The target is a DUF4440 domain-containing protein.

Target sequence: MTPPAGRGGADLAAQLLALETALQSQAVRADSARLAALLADEFVEFGSSGNRWTRAATLADLPEEQFCQRSISQFQVRWLADDAAFVTYHCLRHASAALPAGASWRSSLWKWRDGRWQMAFHQGTPIPG

Starting nanobody, numbered sequentially along its chain: QVQLQESGGGLVQPGGSLRLSCAASGFTLSDYDTSWVRQAPGEGREWVSYIELIFGSKYYARSVKGRFTIARDNVKNTLYLLMDSLKSDDTAVYYCARVNSDSFLRSIRLHWGQGTQVTVSS

The two are predicted to dock like this:
Amino acid sequence: MTPPAGRGGADLAAQLLALETALQSQAVRADSARLAALLADEFVEFGSSGNRWTRAATLADLPEEQFCQRSISQFQVRWLADDAAFVTYHCLRHASAALPAGASWRSSLWKWRDGRWQMAFHQGTPIPG
Amino acid sequence: QVQLQESGGGLVQPGGSLRLSCAASGFTLSDYDTSWVRQAPGEGREWVSYIELIFGSKYYARSVKGRFTIARDNVKNTLYLLMDSLKSDDTAVYYCARVNSDSFLRSIRLHWGQGTQVTVSS
């Protein structure tokens, strides 16, 4: 399958890994405009406890948030369509003062729209400890 | 309004036992991950025990494993920490916490209780 026209450079995996990493950063999460720019209007997440998170719910800033370090590994990307890419990866949430480390398999659907990648879907499956 | 109220702390001799309670109001404990966290004088907070929601697994820090037991009473909406074989190193303020970590893209959110002092005198 040939790469679709109209998207960024040839190294799609590096581009999307950078975006996934940015979404996990404290700087982007603290900047609602930057976070919003990375999420499609139709964005939905199925959370690890079975909850459904809308774009509006994901963008709501809540007091008492505590940043938690995460590590991405086993990052894989494939084209699904001219303007859509699917990623999967392993995510390690590091231990913090309040909770032990936890791991999950993650997937995201990215769409190329309005000259940029936007995340349309995310899901995590927790890995038993 | 979300509230967590710890009780049951006190002065105890080494080798003794205590049961800490954390009464929750404004939310259902069984809908969240929950944690006991302690803070010794001059130190940062550290988790000592944790119940995760999805699998119901209970975790213990190495320093308390085999001596402490975490439990939840869903009828009373209360979290417990049973502490046995207490040592001077267990002296700390103990907090319970409600943990919300469901969403990947939202930060971990914590609601803390006010804490209860445990002092193990040698």

Every structure and binding effect here is computed, not measured.

## Mutant 1: Y59F

Binder Y59, in CDR2, rests against target P100. Is Y59F an upgrade over the starting design, our first baseline?

Prediction: No, it's a sideways move. F59 keeps the contact and adds target G129, which suggests that the hydroxyl is dispensable. The baseline stays.

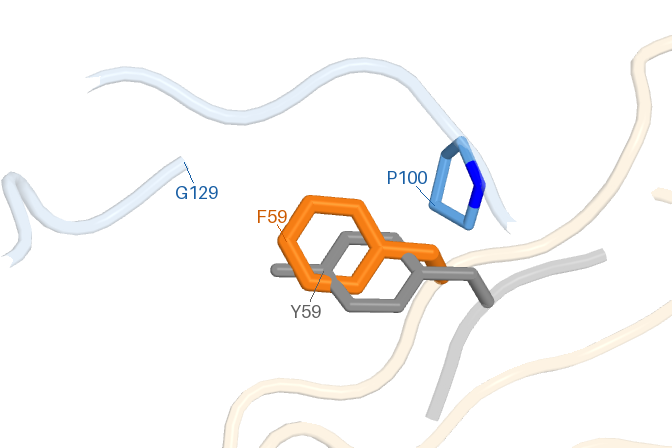
Y59F beside target P100 and G129, with the old side chain gray, the new one orange and target residues blue. Dashes in these pictures mark polar contacts in a single prediction; the text counts only contacts that most of the models share.

## Mutant 2: L110N

In CDR3, binder L110 lies against target Q66 and A98. Would you call L110N a gain or a loss for binding?

Prediction: Seemingly a loss, so leucine stays. No reliable pose emerges, but a polar amide may be a poor substitute for a hydrophobic contact.

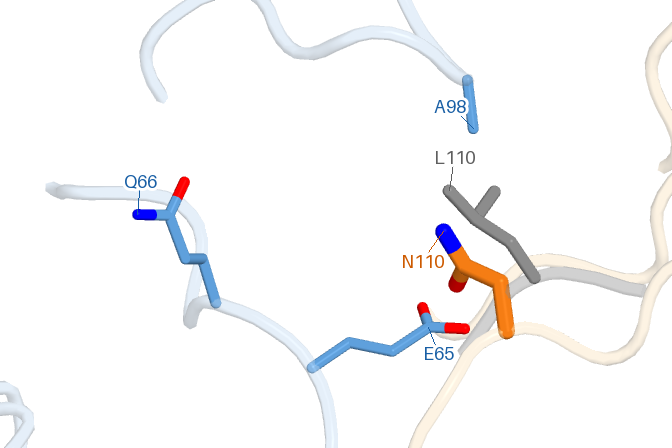
L110N with target E65, Q66 and A98.

## Mutant 3: I108Q

Binder I108, in CDR3, touches target C68 and shares a backbone hydrogen bond with target Q66. Is I108Q a stronger binder than the baseline?

Prediction: No, weaker, and the edit is dropped. The mutant's placement is uncertain, so we can only suspect that this spot prefers a nonpolar side chain.

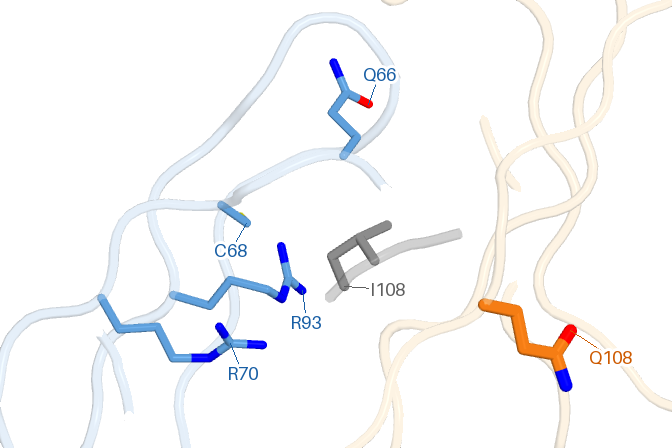
I108Q laid onto the earlier design's pose, near target Q66, C68, R70 and R93.

## Mutant 4: S35K

Binder S35, in CDR1, hydrogen-bonds to the backbone of target A98. Which label fits S35K: gain, loss or neutral?

Prediction: Loss, and a large one. There is no trustworthy pose to inspect, though a long, charged lysine probably cannot fit where serine does. S35 stays.

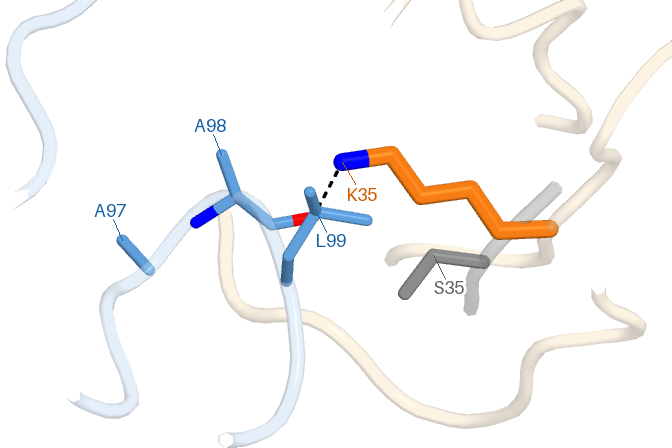
S35K beside target A97, A98 and L99.

## Mutant 5: R106M

The binder's R106, in CDR3, leans on target W53, T58 and L62, while its backbone hydrogen-bonds to target R29. If we introduce R106M, should the binder improve?

Prediction: Yes, improvement is expected, and this becomes the baseline. M106 only grazes target R29, E45 and R70. Binder S107 shifts from target E65 to E64, and binder F104 leaves target R70. These contacts do not explain the gain, though removing a positive charge near target R29 may help.

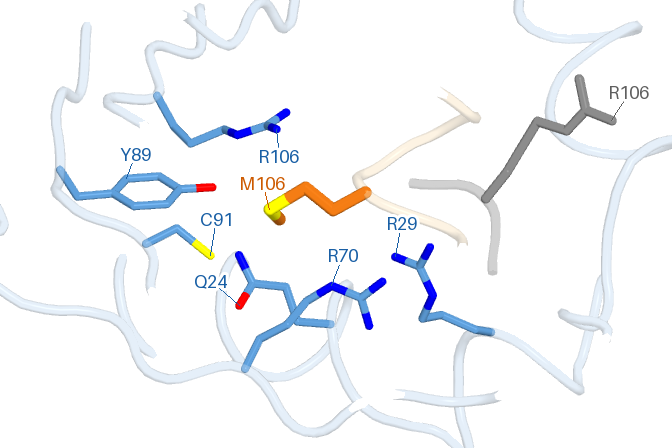
R106M, with the old binder laid onto the new pose, near target Q24, R29 and R70.

## Mutant 6: F104P

Binder F104, in CDR3, now offers only a backbone hydrogen bond to target R29. What does F104P do to complex formation?

Prediction: Complex formation is strongly favored, and the edit is carried forward. P104 nestles against target W53, T58 and D61. Binder I108 regains its backbone bond with target Q66, and binder S107 returns to target E65. Proline restricts the backbone, so it may hold the loop in a shape that fits.

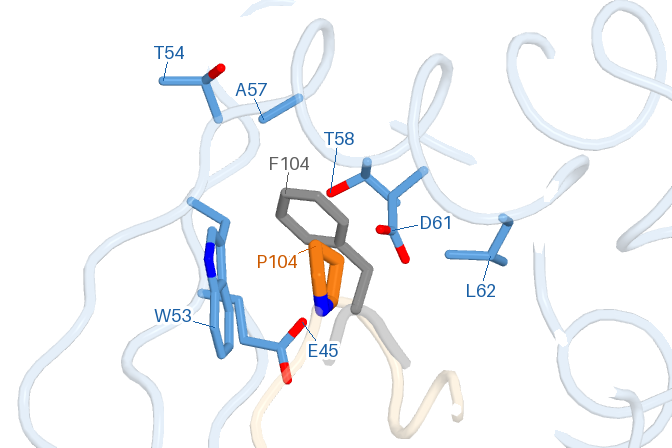
F104P among target W53, A57, T58 and D61.

## Mutant 7: Y59R/P104L

Binder Y59 touches target P100, and binder P104 meets target W53, T58 and D61. Is Y59R/P104L an upgrade over the baseline?

Prediction: No, it's a steep downgrade, and neither edit is kept. R59 retains target P100 and bonds to the backbone of target A101. L104 moves to target Q24 and H122, while binder D102 loses packing against target S48 and W53. Giving up proline may rearrange the loop, but the two edits cannot be judged separately.

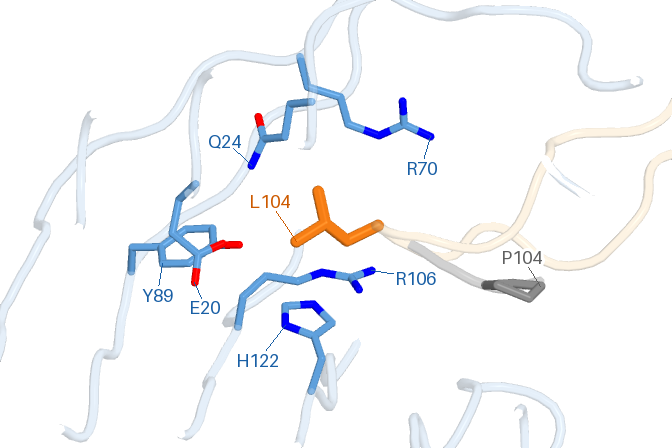
P104L, with the old binder laid onto the new pose, near target Q24, R70 and H122.

## Mutant 8: L105I

Binder L105, in CDR3, contacts target T58, L62 and H122, with backbone hydrogen bonds to target R29 and E45. In your view, is L105I a gain or a loss?

Prediction: Seemingly a loss, so the baseline holds. I105 keeps the backbone bonds but trades target L62 and H122 for L23 and F43, and binder S107 loses target E65. Branching next to the backbone may seat the loop less well.

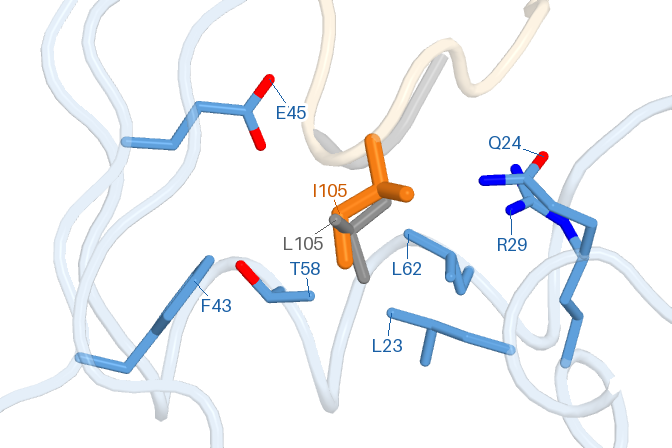
L105I among target L23, F43, T58 and L62.

## Mutant 9: S103G/L105Y

In CDR3, binder S103 merely brushes target E45 and W53, while binder L105 sits against target T58, L62 and H122. Is S103G/L105Y a stronger binder than the baseline?

Prediction: Yes, stronger, and both edits join the baseline. Y105 keeps the backbone bonds, lies against target L23, M119 and H122, and hydrogen-bonds to target E20. G103 makes little contact. Tyrosine plausibly suits a hydrophobic patch with a polar edge, and glycine may ease the turn before proline, but neither is tested alone.

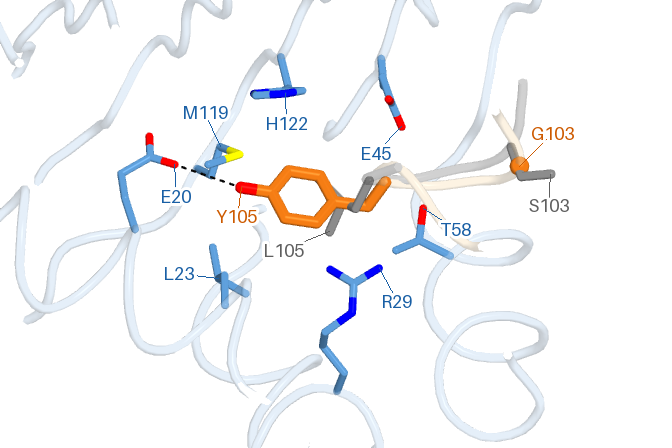
S103G/L105Y with target E20, L23, M119 and H122.

## Mutant 10: R109H

Binder R109, in CDR3, hydrogen-bonds to the backbones of target D61 and E64 and rests on the latter. Is R109H a gain, a loss or neutral?

Prediction: Neutral, so arginine stays. H109 bonds to target D61 and touches D61 and E65, apparently exchanging one set of contacts for a comparable one.

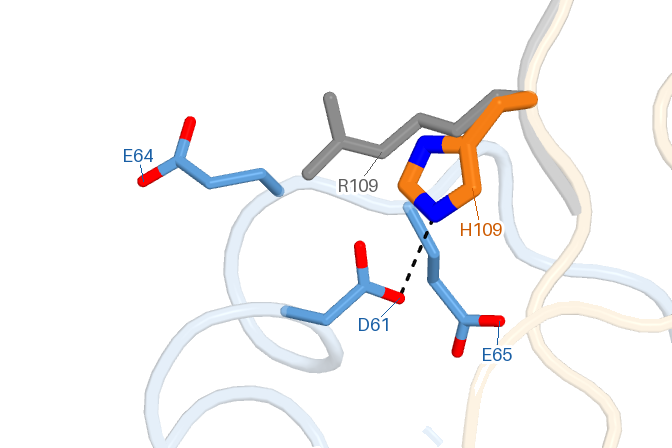
R109H beside target D61, E64 and E65.

## Mutant 11: R109Y

Binder R109 still holds the target backbone at D61 and E64. Should we expect improvement from R109Y?

Prediction: No, expect no meaningful change, and the baseline stands. Y109 bonds to the backbone of target D61 and lies along D61, E64 and E65. Despite these acidic neighbors, a positive charge seems unnecessary.

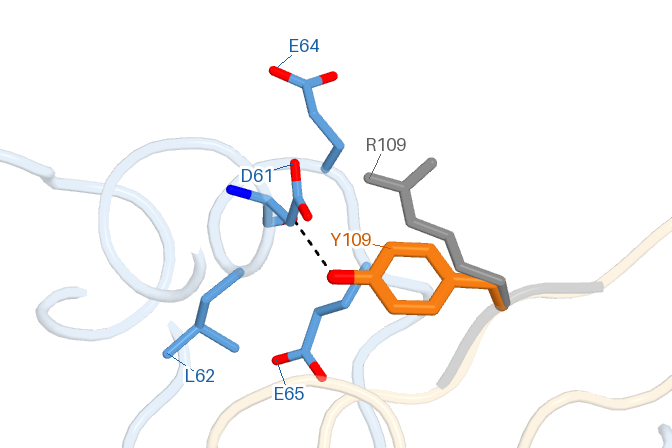
R109Y with target D61, L62, E64 and E65.

## Mutant 12: Y50P

Binder Y50, in CDR2, presses against target L99 and P100. How does Y50P affect complex formation?

Prediction: Complex formation is strongly disfavored, and tyrosine stays. P50 makes no lasting target contact, and the hydrogen bonds from binder S35 to target A98 and from binder W47 to target A97 disappear. Proline removes the aromatic surface and probably distorts the strand as well.

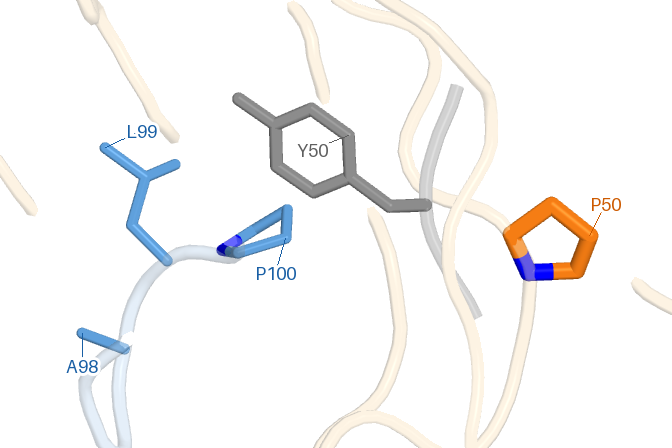
Y50P near target A98, L99 and P100.

## Mutant 13: I108P

Binder I108 pairs its backbone with target Q66 and leans on target C68. Is I108P an upgrade for binding?

Prediction: No, it's a major downgrade and is set aside. P108 touches target C68 and L99, but the backbone bond is gone, and binder R109 loses target E64. Proline has no amide hydrogen to donate, a likely reason that nonpolar contact alone falls short.

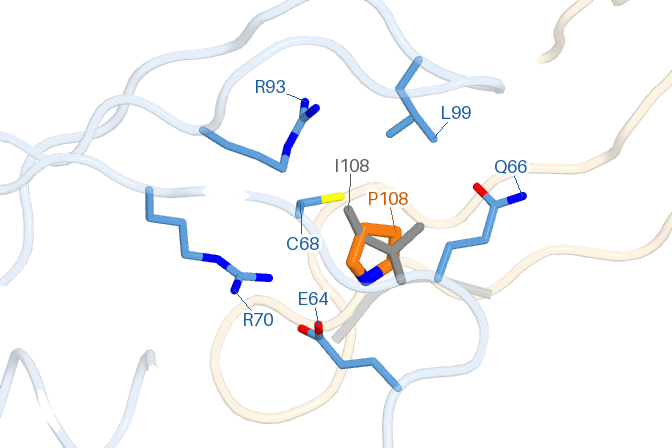
I108P among target E64, Q66, C68 and L99.

## Mutant 14: S107D

Binder S107, in CDR3, sits against target E65. Would you judge S107D a gain or a loss?

Prediction: Seemingly a loss, so serine remains. D107 lies close to target D61 and E64, and binder R109 loses its bond to the backbone of target E64. Repulsion between like charges is the probable cause.

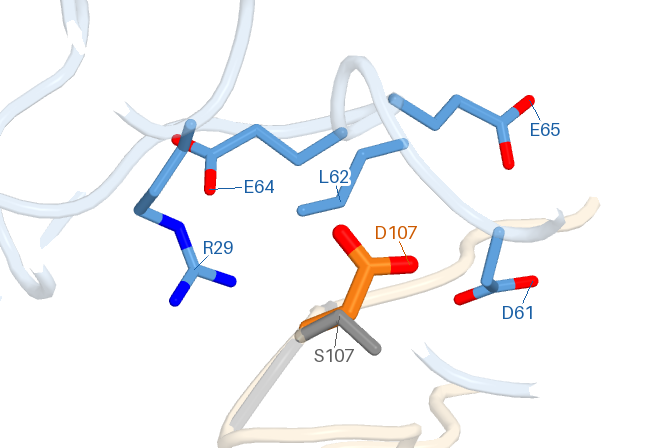
S107D beside target D61, E64 and E65.

## Mutant 15: Y59F/S101D

Binder Y59 now contacts target P100 and G129, while binder S101, in CDR3, just skims target R93 and L99. Does Y59F/S101D bind more strongly than the baseline?

Prediction: No, about equally, and neither edit is adopted. F59 keeps both contacts, and D101 forms a salt bridge with target R93. The cost of stripping water from the charges may cancel what the bridge offers.

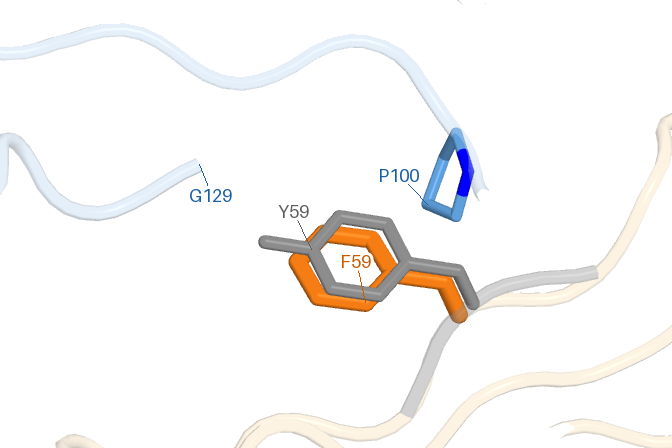
Y59F with target P100 and G129.

## Mutant 16: M106K/L110V

Binder M106 now lies against Q24, R70 and R106 of the target, and binder L110 against target Q66 and A98. How would you label M106K/L110V: gain, loss or neutral?

Prediction: Loss, and both edits are dropped. K106 hydrogen-bonds to target Q24 and Y89, and V110 keeps leucine's partners, but binder D102 loses its backbone bond to target W53. A positive charge beside the target's arginines may be costly, although the shorter valine could also contribute.

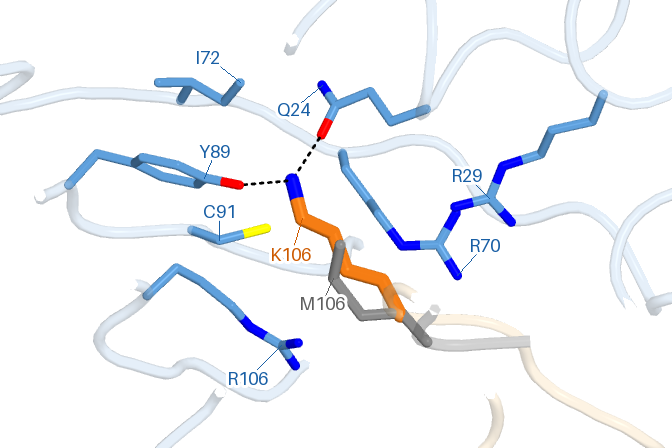
M106K among target Q24, R70, Y89 and R106.

## Mutant 17: S101Y

Binder S101 has only glancing contact with target R93 and L99. If we introduce S101Y, should binding improve?

Prediction: No, expect a decline, so serine stays. Y101 scarcely reaches target S48 and P126. The contacts offer no clear explanation, though the bulky ring may disturb the loop.

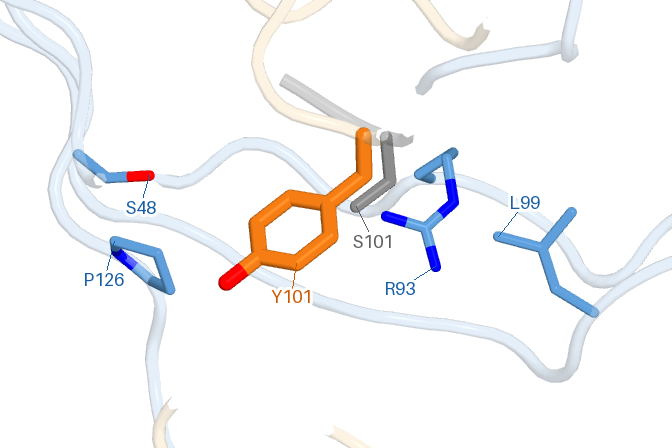
S101Y near target S48, R93, L99 and P126.

## What this target wants

The best design is the ninth mutant, carrying S103G/F104P/L105Y/R106M, and it is predicted to bind far better than the start.

Final sequence: QVQLQESGGGLVQPGGSLRLSCAASGFTLSDYDTSWVRQAPGEGREWVSYIELIFGSKYYARSVKGRFTIARDNVKNTLYLLMDSLKSDDTAVYYCARVNSDGPYMSIRLHWGQGTQVTVSS

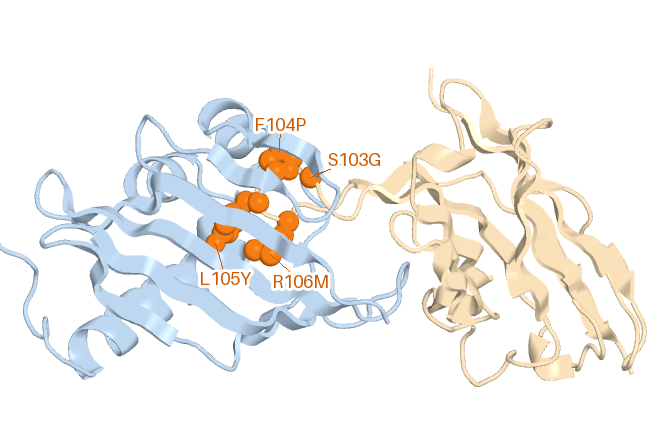
The final complex, with the target pale blue, the binder pale orange and side chains that differ from the start as orange spheres.

The predictions favor a CDR3 with proline at 104 against target W53 and the helix bearing T58 and D61, and uncharged methionine at 106 beside the target's arginines. They also favor tyrosine at 105, reaching target E20, together with glycine at 103. Further along the binder, 108 appears to need both a nonpolar side chain and a free backbone amide, and leucine suits 110. Binder D102 hydrogen-bonds to target S48 and S49, though its importance is untested.

A second modelled patch holds the target loop from A97 to P100, using a small, polar residue at binder 35, an aromatic ring at 50, and the framework's V37, W47 and W112. Binder 59 tolerates phenylalanine, and 109 accepts histidine or tyrosine, without benefit.

In the binder, the predictions argue against proline at 50 or 108, lysine at 35, polar amides at 108 or 110, isoleucine at 105, tyrosine at 101, and a negative charge at 107 facing the target's acidic residues.